# Designing a minibinder against a Brevundimonas RelE/ParE family toxin

The target is a RelE/ParE family toxin, or possibly one domain of it, from a type II toxin-antitoxin system of an unclassified Brevundimonas. Its binding site is a mostly helical surface beside a strand, where hydrophobic patches lie among charged side chains.

Target sequence: MAKLRVSRAARADMRGLFRQSVEMFGLRQADAYVASLQDTLDLIATYPKSNRERDDTAPPVRVHPHRAHVIVYALNDQGVLVLRI

Starting minibinder, 74 residues: SEEEEEEFEAFVRESALNHLAPLLEEAAKNSGTPKGREIRRRAARLKEILETDPDADLDAAFDETMDLIVLKIN

Predicted structure:
């Protein structure tokens, strides 16, 4: 199980998407968004290699779907770093 | 509009409280570990702030909630 970290940029992305969910769909969907994000982050930390490494980026990244977006992360000896959502 | 802002902030506050409850429950089960005690302390502090401070910084509250979720996962 890999150590999980979230970049400042990804945290801002998460906050923006959460606020959008509250504004557009209300509390129940916003709660579901946070819960789904938690489950997805846990899955990435548990199986970080299940998403293949892309060869068209520098540095290389992996992507995992989440709702209408993707979670972009890097995997190295230090663990998982979530870069963007 | 100001009505949308008030409703938005109320939803953000309520959502943060909804996610702190399971963090507190899980941390109580793990109170024998430093990680469990830290999660419990920070979640309880944030809960108190959200319940007692009408001017609480809700962006900071979201960030702290996500930090606690990440800490729990690790």
């Amino acid at each position: 199980m890999a150590k999980l970290r979230v970049s400042r940029a990804a945290r801002a992305d998460m906050r923006g998407l959460f606020r959008q969910s509250v504004e557009m769909f209300g509390l129940r969907q916003a709660d579901a968004y946070v819960a789904s994000l938690q489950d997805t982050l846990d899955l990435i930390a548990t199986y970080p290699k299940s998403n293949r490494e892309r060869d068209d980026t520098a540095p290389p990244v992996r992507v995992h779907p989440h709702r209408a977006h993707v979670i972009v992360y890097a995997l190295n000896d230090q663990g998982v770093l979530v870069l963007r959502i | 509009s100001e009505e949308e802002e008030e409703e938005f902030e109320a939803f953000v506050r309520e959502s943060a409280l909804n996610h702190l409850a399971p963090l507190l429950e899980e941390a109580a089960k793990n109170s024998g570990t430093p990680k469990g005690r830290e999660i419990r302390r920070r979640a309880a502090r944030l809960k108190e702030i959200l319940e007692t401070d009408p001017d609480a910084d809700l962006d900071a509250a979201f960030d702290e909630t996500m930090d606690l979720i990440v800490l729990k996962i690790n």

Binder helix 1 lies against target F18, V22, L27 and D31. Helix 3 runs from target arginines R11, R15 and R19 toward L4 and L41. All structures and binding outcomes here come from computation, not experiment. Each trial modifies the best design so far and is compared with it, and substitutions carry forward only where stated.

## Trial 1: I69T

Binder I69, on helix 3, rests against target Q38. With threonine here, predicted affinity decreases sharply, and no reliable bound arrangement emerges. Threonine is smaller and more polar, so the interface may depend on the nonpolar surface that isoleucine supplies.

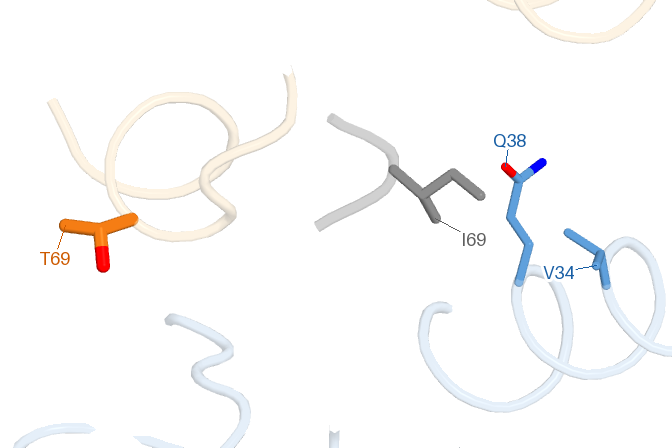
I69T laid onto the earlier design's pose, with the old side chain gray, the new one orange, and target V34 and Q38 blue. The close-ups each come from a single predicted structure, whose polar contacts are dashed; the discussion ignores those that don't recur across predictions.

## Trial 2: D63E

On helix 3, binder D63 touches target R11 and forms a salt bridge with R15. The glutamate variant comes out behind in the prediction. E63 pairs with both arginines, but binder D59 loses its bridge to target R19, and binder F62 leaves target F18. The extra methylene may shift the helix at the expense of neighbouring contacts.

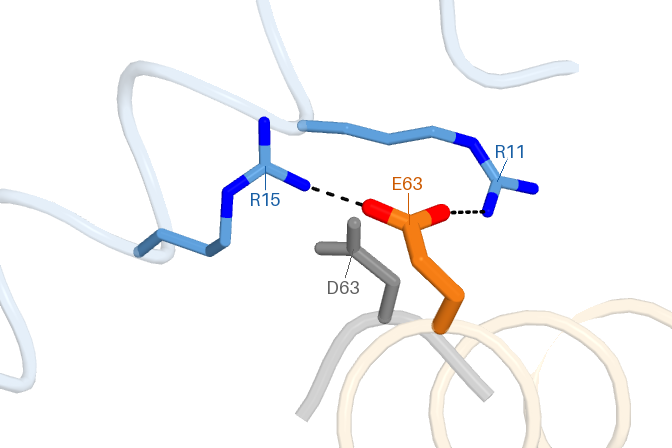
D63E beside target R11 and R15.

## Trial 3: S15L, F62H and I69F

Binder S15 touches target F18 and hydrogen-bonds to D31, binder F62 covers target M14, R15 and F18, and binder I69 meets target Q38. Replacing all three puts the design far behind in the prediction. Its placement is uncertain. Losing the serine hydroxyl, making position 62 more polar or enlarging position 69 could each contribute.

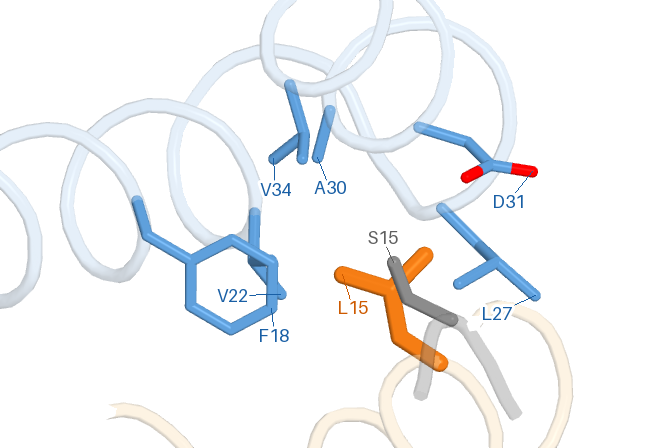
S15L among target F18, A30, D31 and V34.

## Trial 4: S15R

Arginine replaces binder S15, the small helix 1 residue against target F18 and D31. Predicted affinity decreases greatly, and the binder finds no dependable position. Although arginine could in principle pair with D31, it probably needs more room than this spot offers.

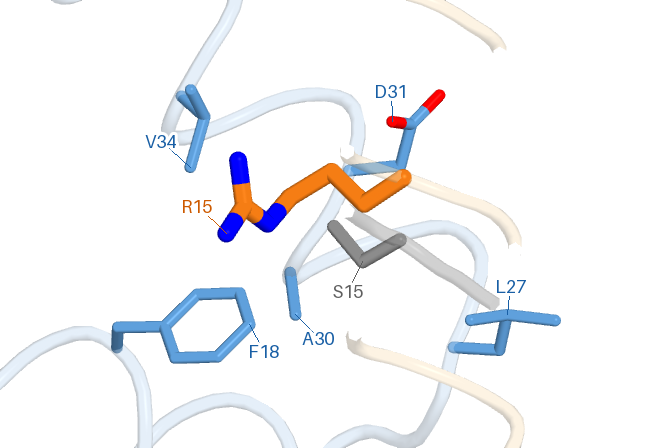
S15R with target F18, L27, A30, D31 and V34.

## Trial 5: F11L

Binder F11, on helix 1, lies across target V22, G26 and L27. Leucine comes out ahead in the prediction and is carried forward. L11 touches only V22, while binder H19 trades its packing against target D31 for F18. The smaller hydrophobic side chain may let the helix settle better, despite having fewer partners itself.

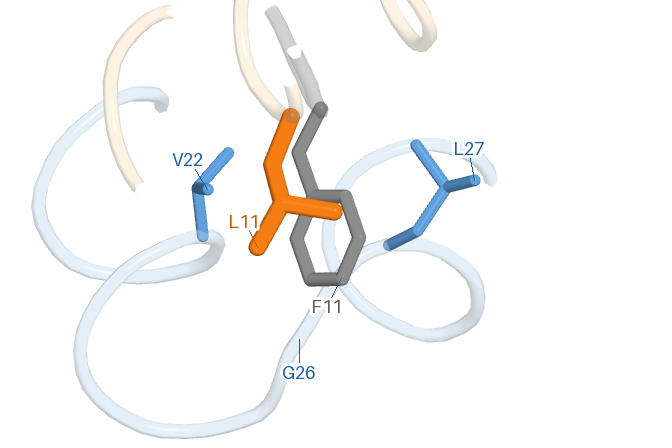
F11L next to target V22, G26 and L27.

## Trial 6: E9Q, L58A and D67W

In the best design so far, binder E9 forms a salt bridge with target R19, which binder L58 grazes, and binder D67 pairs with target R11. The three substitutions bring a large decrease in predicted affinity. Q9 and A58 make no lasting contacts, W67 lies against R11, and binder F8 and V12 leave target V22. Removing two acids near the arginines may combine with disturbed packing, but no single cause is isolated.

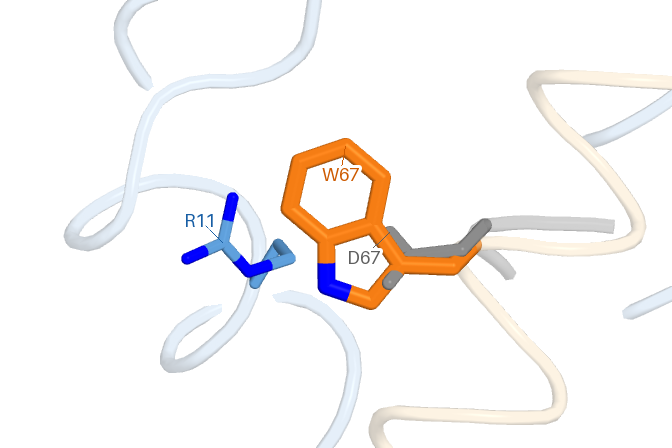
D67W beside target R11.

## Trial 7: V12I

Binder V12, on helix 1, contacts target F18 and V22. Predicted affinity is about the same with isoleucine, so valine stays. I12 keeps both partners and also reaches target R19, suggesting that the extra carbon fits but adds little.

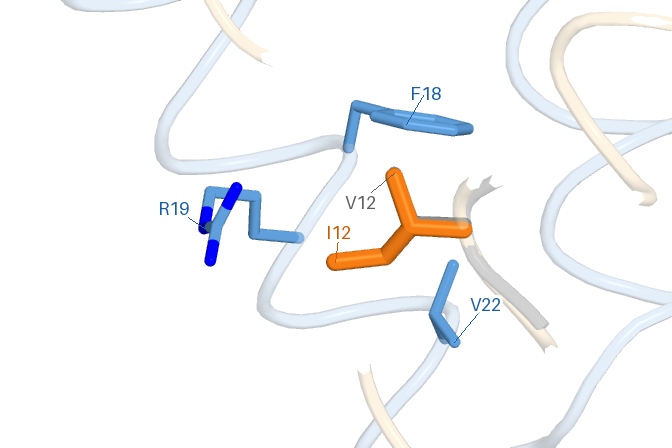
V12I with target F18, R19 and V22.

## Trial 8: E6A

Binder E6 sits on helix 1 without a consistent target partner. The alanine variant comes out about level in the prediction and is set aside. A6 has no regular partner either, which probably explains the indifference.

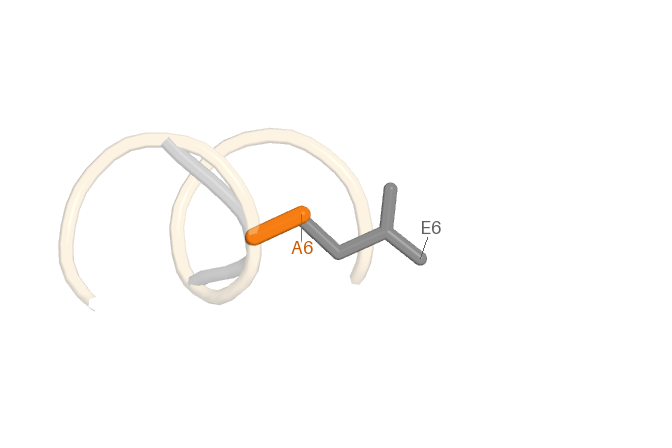
E6A, with no target residue near enough to draw.

## Trial 9: V12R, D59H and M66W

Binder V12 touches target F18 and V22, binder D59 pairs with target R15 and R19, and binder M66 meets target R11 and L37. This combination comes out far behind in the prediction, yielding no trustworthy complex. Possible causes include a positive charge on a hydrophobic patch, lost salt bridges and crowding by tryptophan.

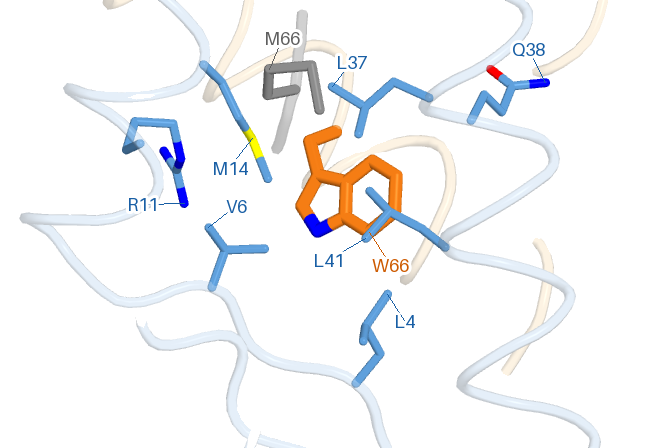
M66W laid onto the earlier design's pose, near target R11, M14, L37 and L41.

## Trial 10: E14K, K72Y and I73T

Binder E14 rests on target L27. On helix 3, K72 brushes target Q38, and binder I73 contacts target L4, L41 and D42. Predicted affinity decreases steeply when all three change. K14 and Y72 keep the old contacts, but T73 retains only D42. Losing hydrophobic contact with both leucines is a plausible cause, though the other substitutions may share the blame.

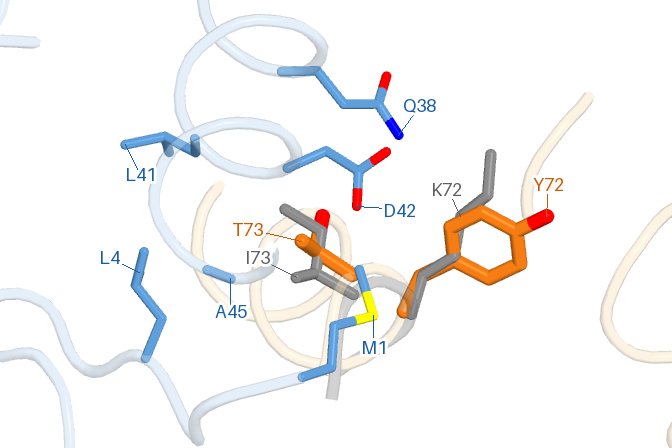
I73T and K72Y near target L4, Q38, L41 and D42.

## Trial 11: E6A, V12A and A16L

Of these helix 1 residues, only V12 regularly touches the target, at F18 and V22. Predicted affinity increases, and all three substitutions are kept. Both A12 and L16 now contact target F18, while binder H19 gives up that contact. Since E6A alone changes little, the gain probably comes from moving hydrophobic bulk one helical turn along, although the effects of V12A and A16L cannot be separated.

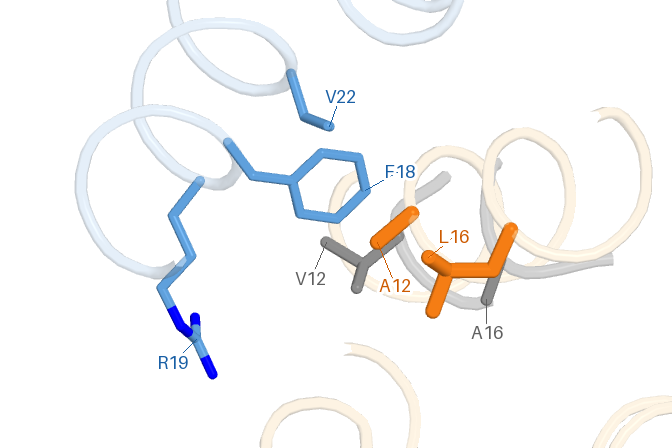
V12A and A16L with target F18, R19 and V22.

## Trial 12: D63R, D67E and V70E

Along binder helix 3, D63 and D67 form salt bridges with target R15 and R11 respectively, and binder V70 touches target L4. The variant comes out far behind in the prediction and cannot be placed reliably. R63 may be repelled by the target arginines, and E70 puts a charge where a hydrophobic contact was.

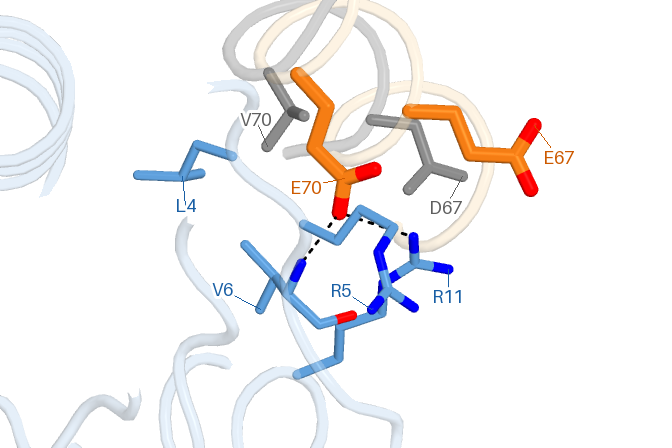
V70E and D67E near target L4, R5, V6 and R11.

## Trial 13: V70I

Isoleucine replaces binder V70, which sits against target L4 on the strand. Predicted affinity holds roughly steady, and valine is retained. I70 touches target V6 as well as L4, so a slightly larger hydrophobic residue appears to fit without clear benefit.

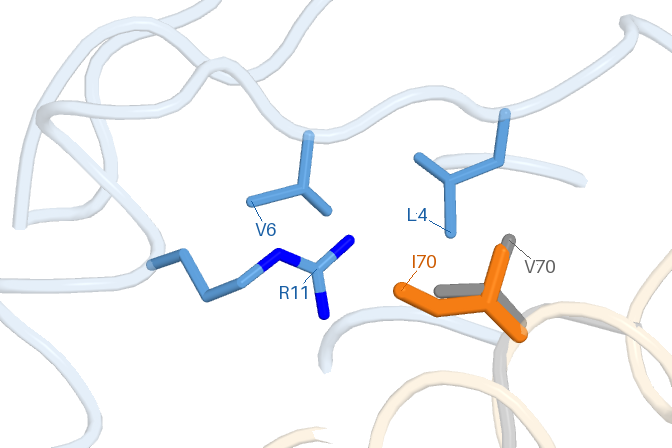
V70I with target L4, V6 and R11.

## Trial 14: L11F, F62S and I73L

Binder L11 touches target V22, binder F62 spans target M14, R15 and F18, and binder I73 meets target L4, L41 and D42. Together the substitutions decrease predicted affinity. F11 regains target L27, but S62 keeps only R15, and L73 loses L4. Thinner packing along helix 3 and the reversal of F11L may both count.

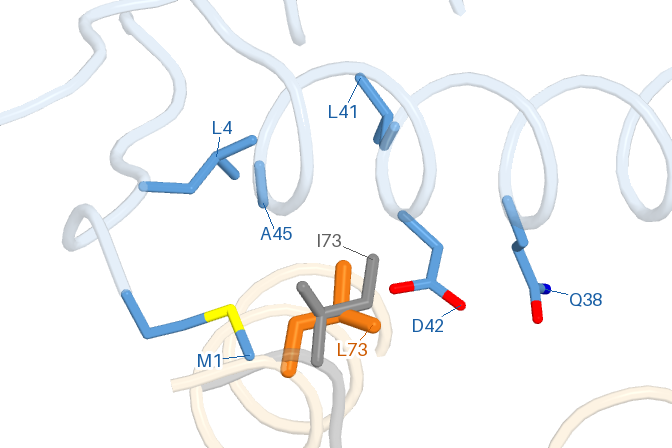
I73L among target L4, L41, D42 and A45.

## Trial 15: F8Y

Binder F8, on helix 1, lies against target R19, V22 and E23. Tyrosine comes out ahead in the prediction and joins the best design so far. Y8 has the same partners, while binder E5 takes over from D59 in pairing with target R19 and approaches the like-charged E23. The hydroxyl may suit these polar surroundings, but the contacts do not clearly explain the gain.

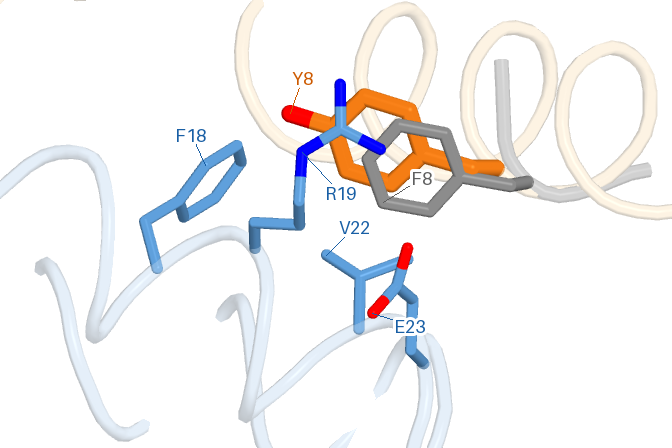
F8Y beside target F18, R19, V22 and E23.

## Trial 16: S15A, M66Q and V70T

Binder S15 touches target F18 and hydrogen-bonds to D31, binder M66 contacts target M14 and L37, and binder V70 meets target L4. With these replaced, predicted affinity decreases. A15 touches F18 and A30 but lacks the hydrogen bond, Q66 loses L37, and T70 keeps L4 while binder I73 leaves it. The missing bond and the added polarity against hydrophobic residues are both plausible costs.

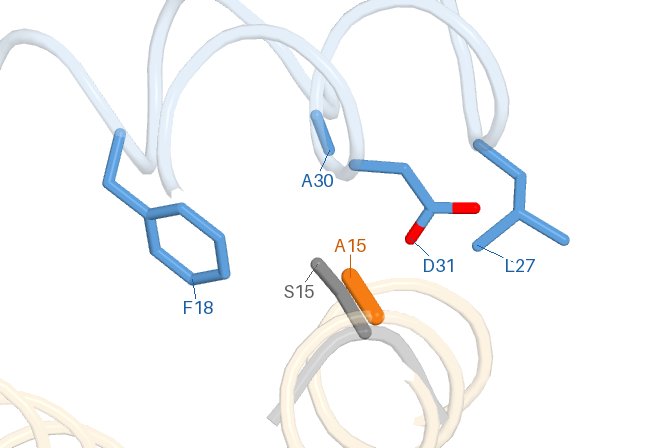
S15A with target F18, L27, A30 and D31.

## Trial 17: D67A

Binder D67, on helix 3, forms a salt bridge with target R11. Alanine leaves predicted affinity essentially unchanged and is not adopted. A67 has no persistent target contact, so this bridge seems dispensable, perhaps because water competes for the charges. Its loss alone is therefore unlikely to explain trial 6.

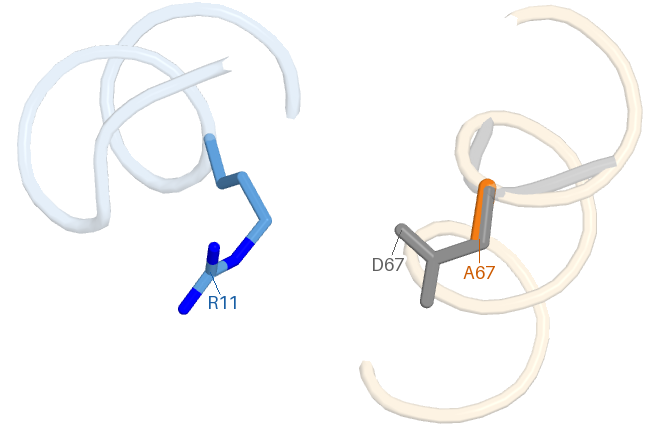
D67A next to target R11.

## Trial 18: V70E

Binder V70, against target L4, becomes glutamate, this time as a single substitution. The design comes out behind in the prediction. E70 touches target R5, hydrogen-bonds to the V6 backbone and pairs with R11, but leaves L4. Binder Y8 also loses target V22 and E23. The new polar contacts apparently fail to repay the lost packing.

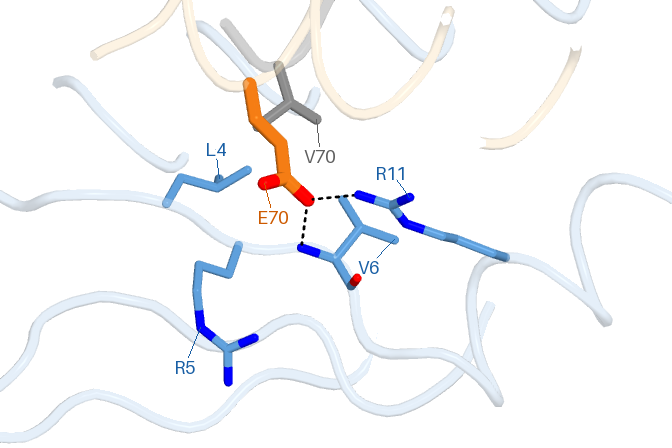
V70E among target L4, R5, V6 and R11.

## The final design

The best design overall comes from trial 15: SEEEEAEYEALARESLLNHLAPLLEEAAKNSGTPKGREIRRRAARLKEILETDPDADLDAAFDETMDLIVLKIN

It carries E6A, F8Y, F11L, V12A and A16L, all on helix 1. It comes out far ahead of the start in the prediction, with a confidently modelled interface.

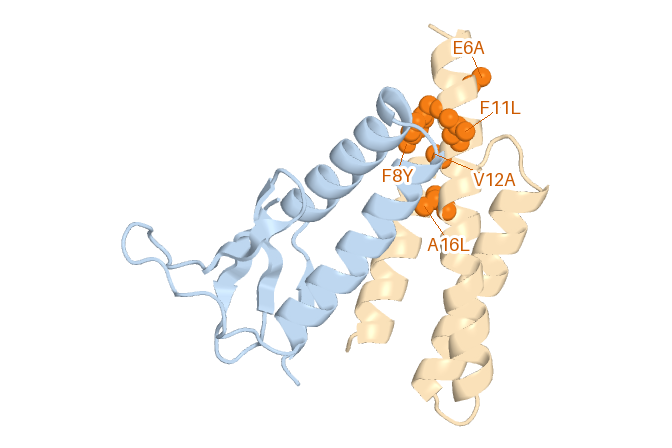
The final complex, with the target pale blue, the binder pale orange and side chains that differ from the start as orange spheres.

## What this target wants from a binder

On binder helix 1, the predictions favor well-placed bulk around target F18 and V22: tyrosine at 8, leucine at 11, and alanine at 12 combined with leucine at 16. Small, polar S15 joins binder N18 and H19 in hydrogen bonding to target D31, and every variant that replaces it has lower predicted affinity.

On helix 3, they favor keeping the hydrophobic row: F62 against target M14 and F18, M66 against M14 and L37, I69 against Q38, valine or isoleucine at 70 against L4, and I73 against L4 and L41. The evidence for 62, 66 and 73 comes only from combined substitutions. Facing target R15, aspartate is preferred to glutamate at binder position 63, whereas the acid at 67 appears optional.

The predictions argue against arginine at binder position 15, threonine at 69 and glutamate at 70, and more broadly against giving up hydrophobic packing to gain a salt bridge.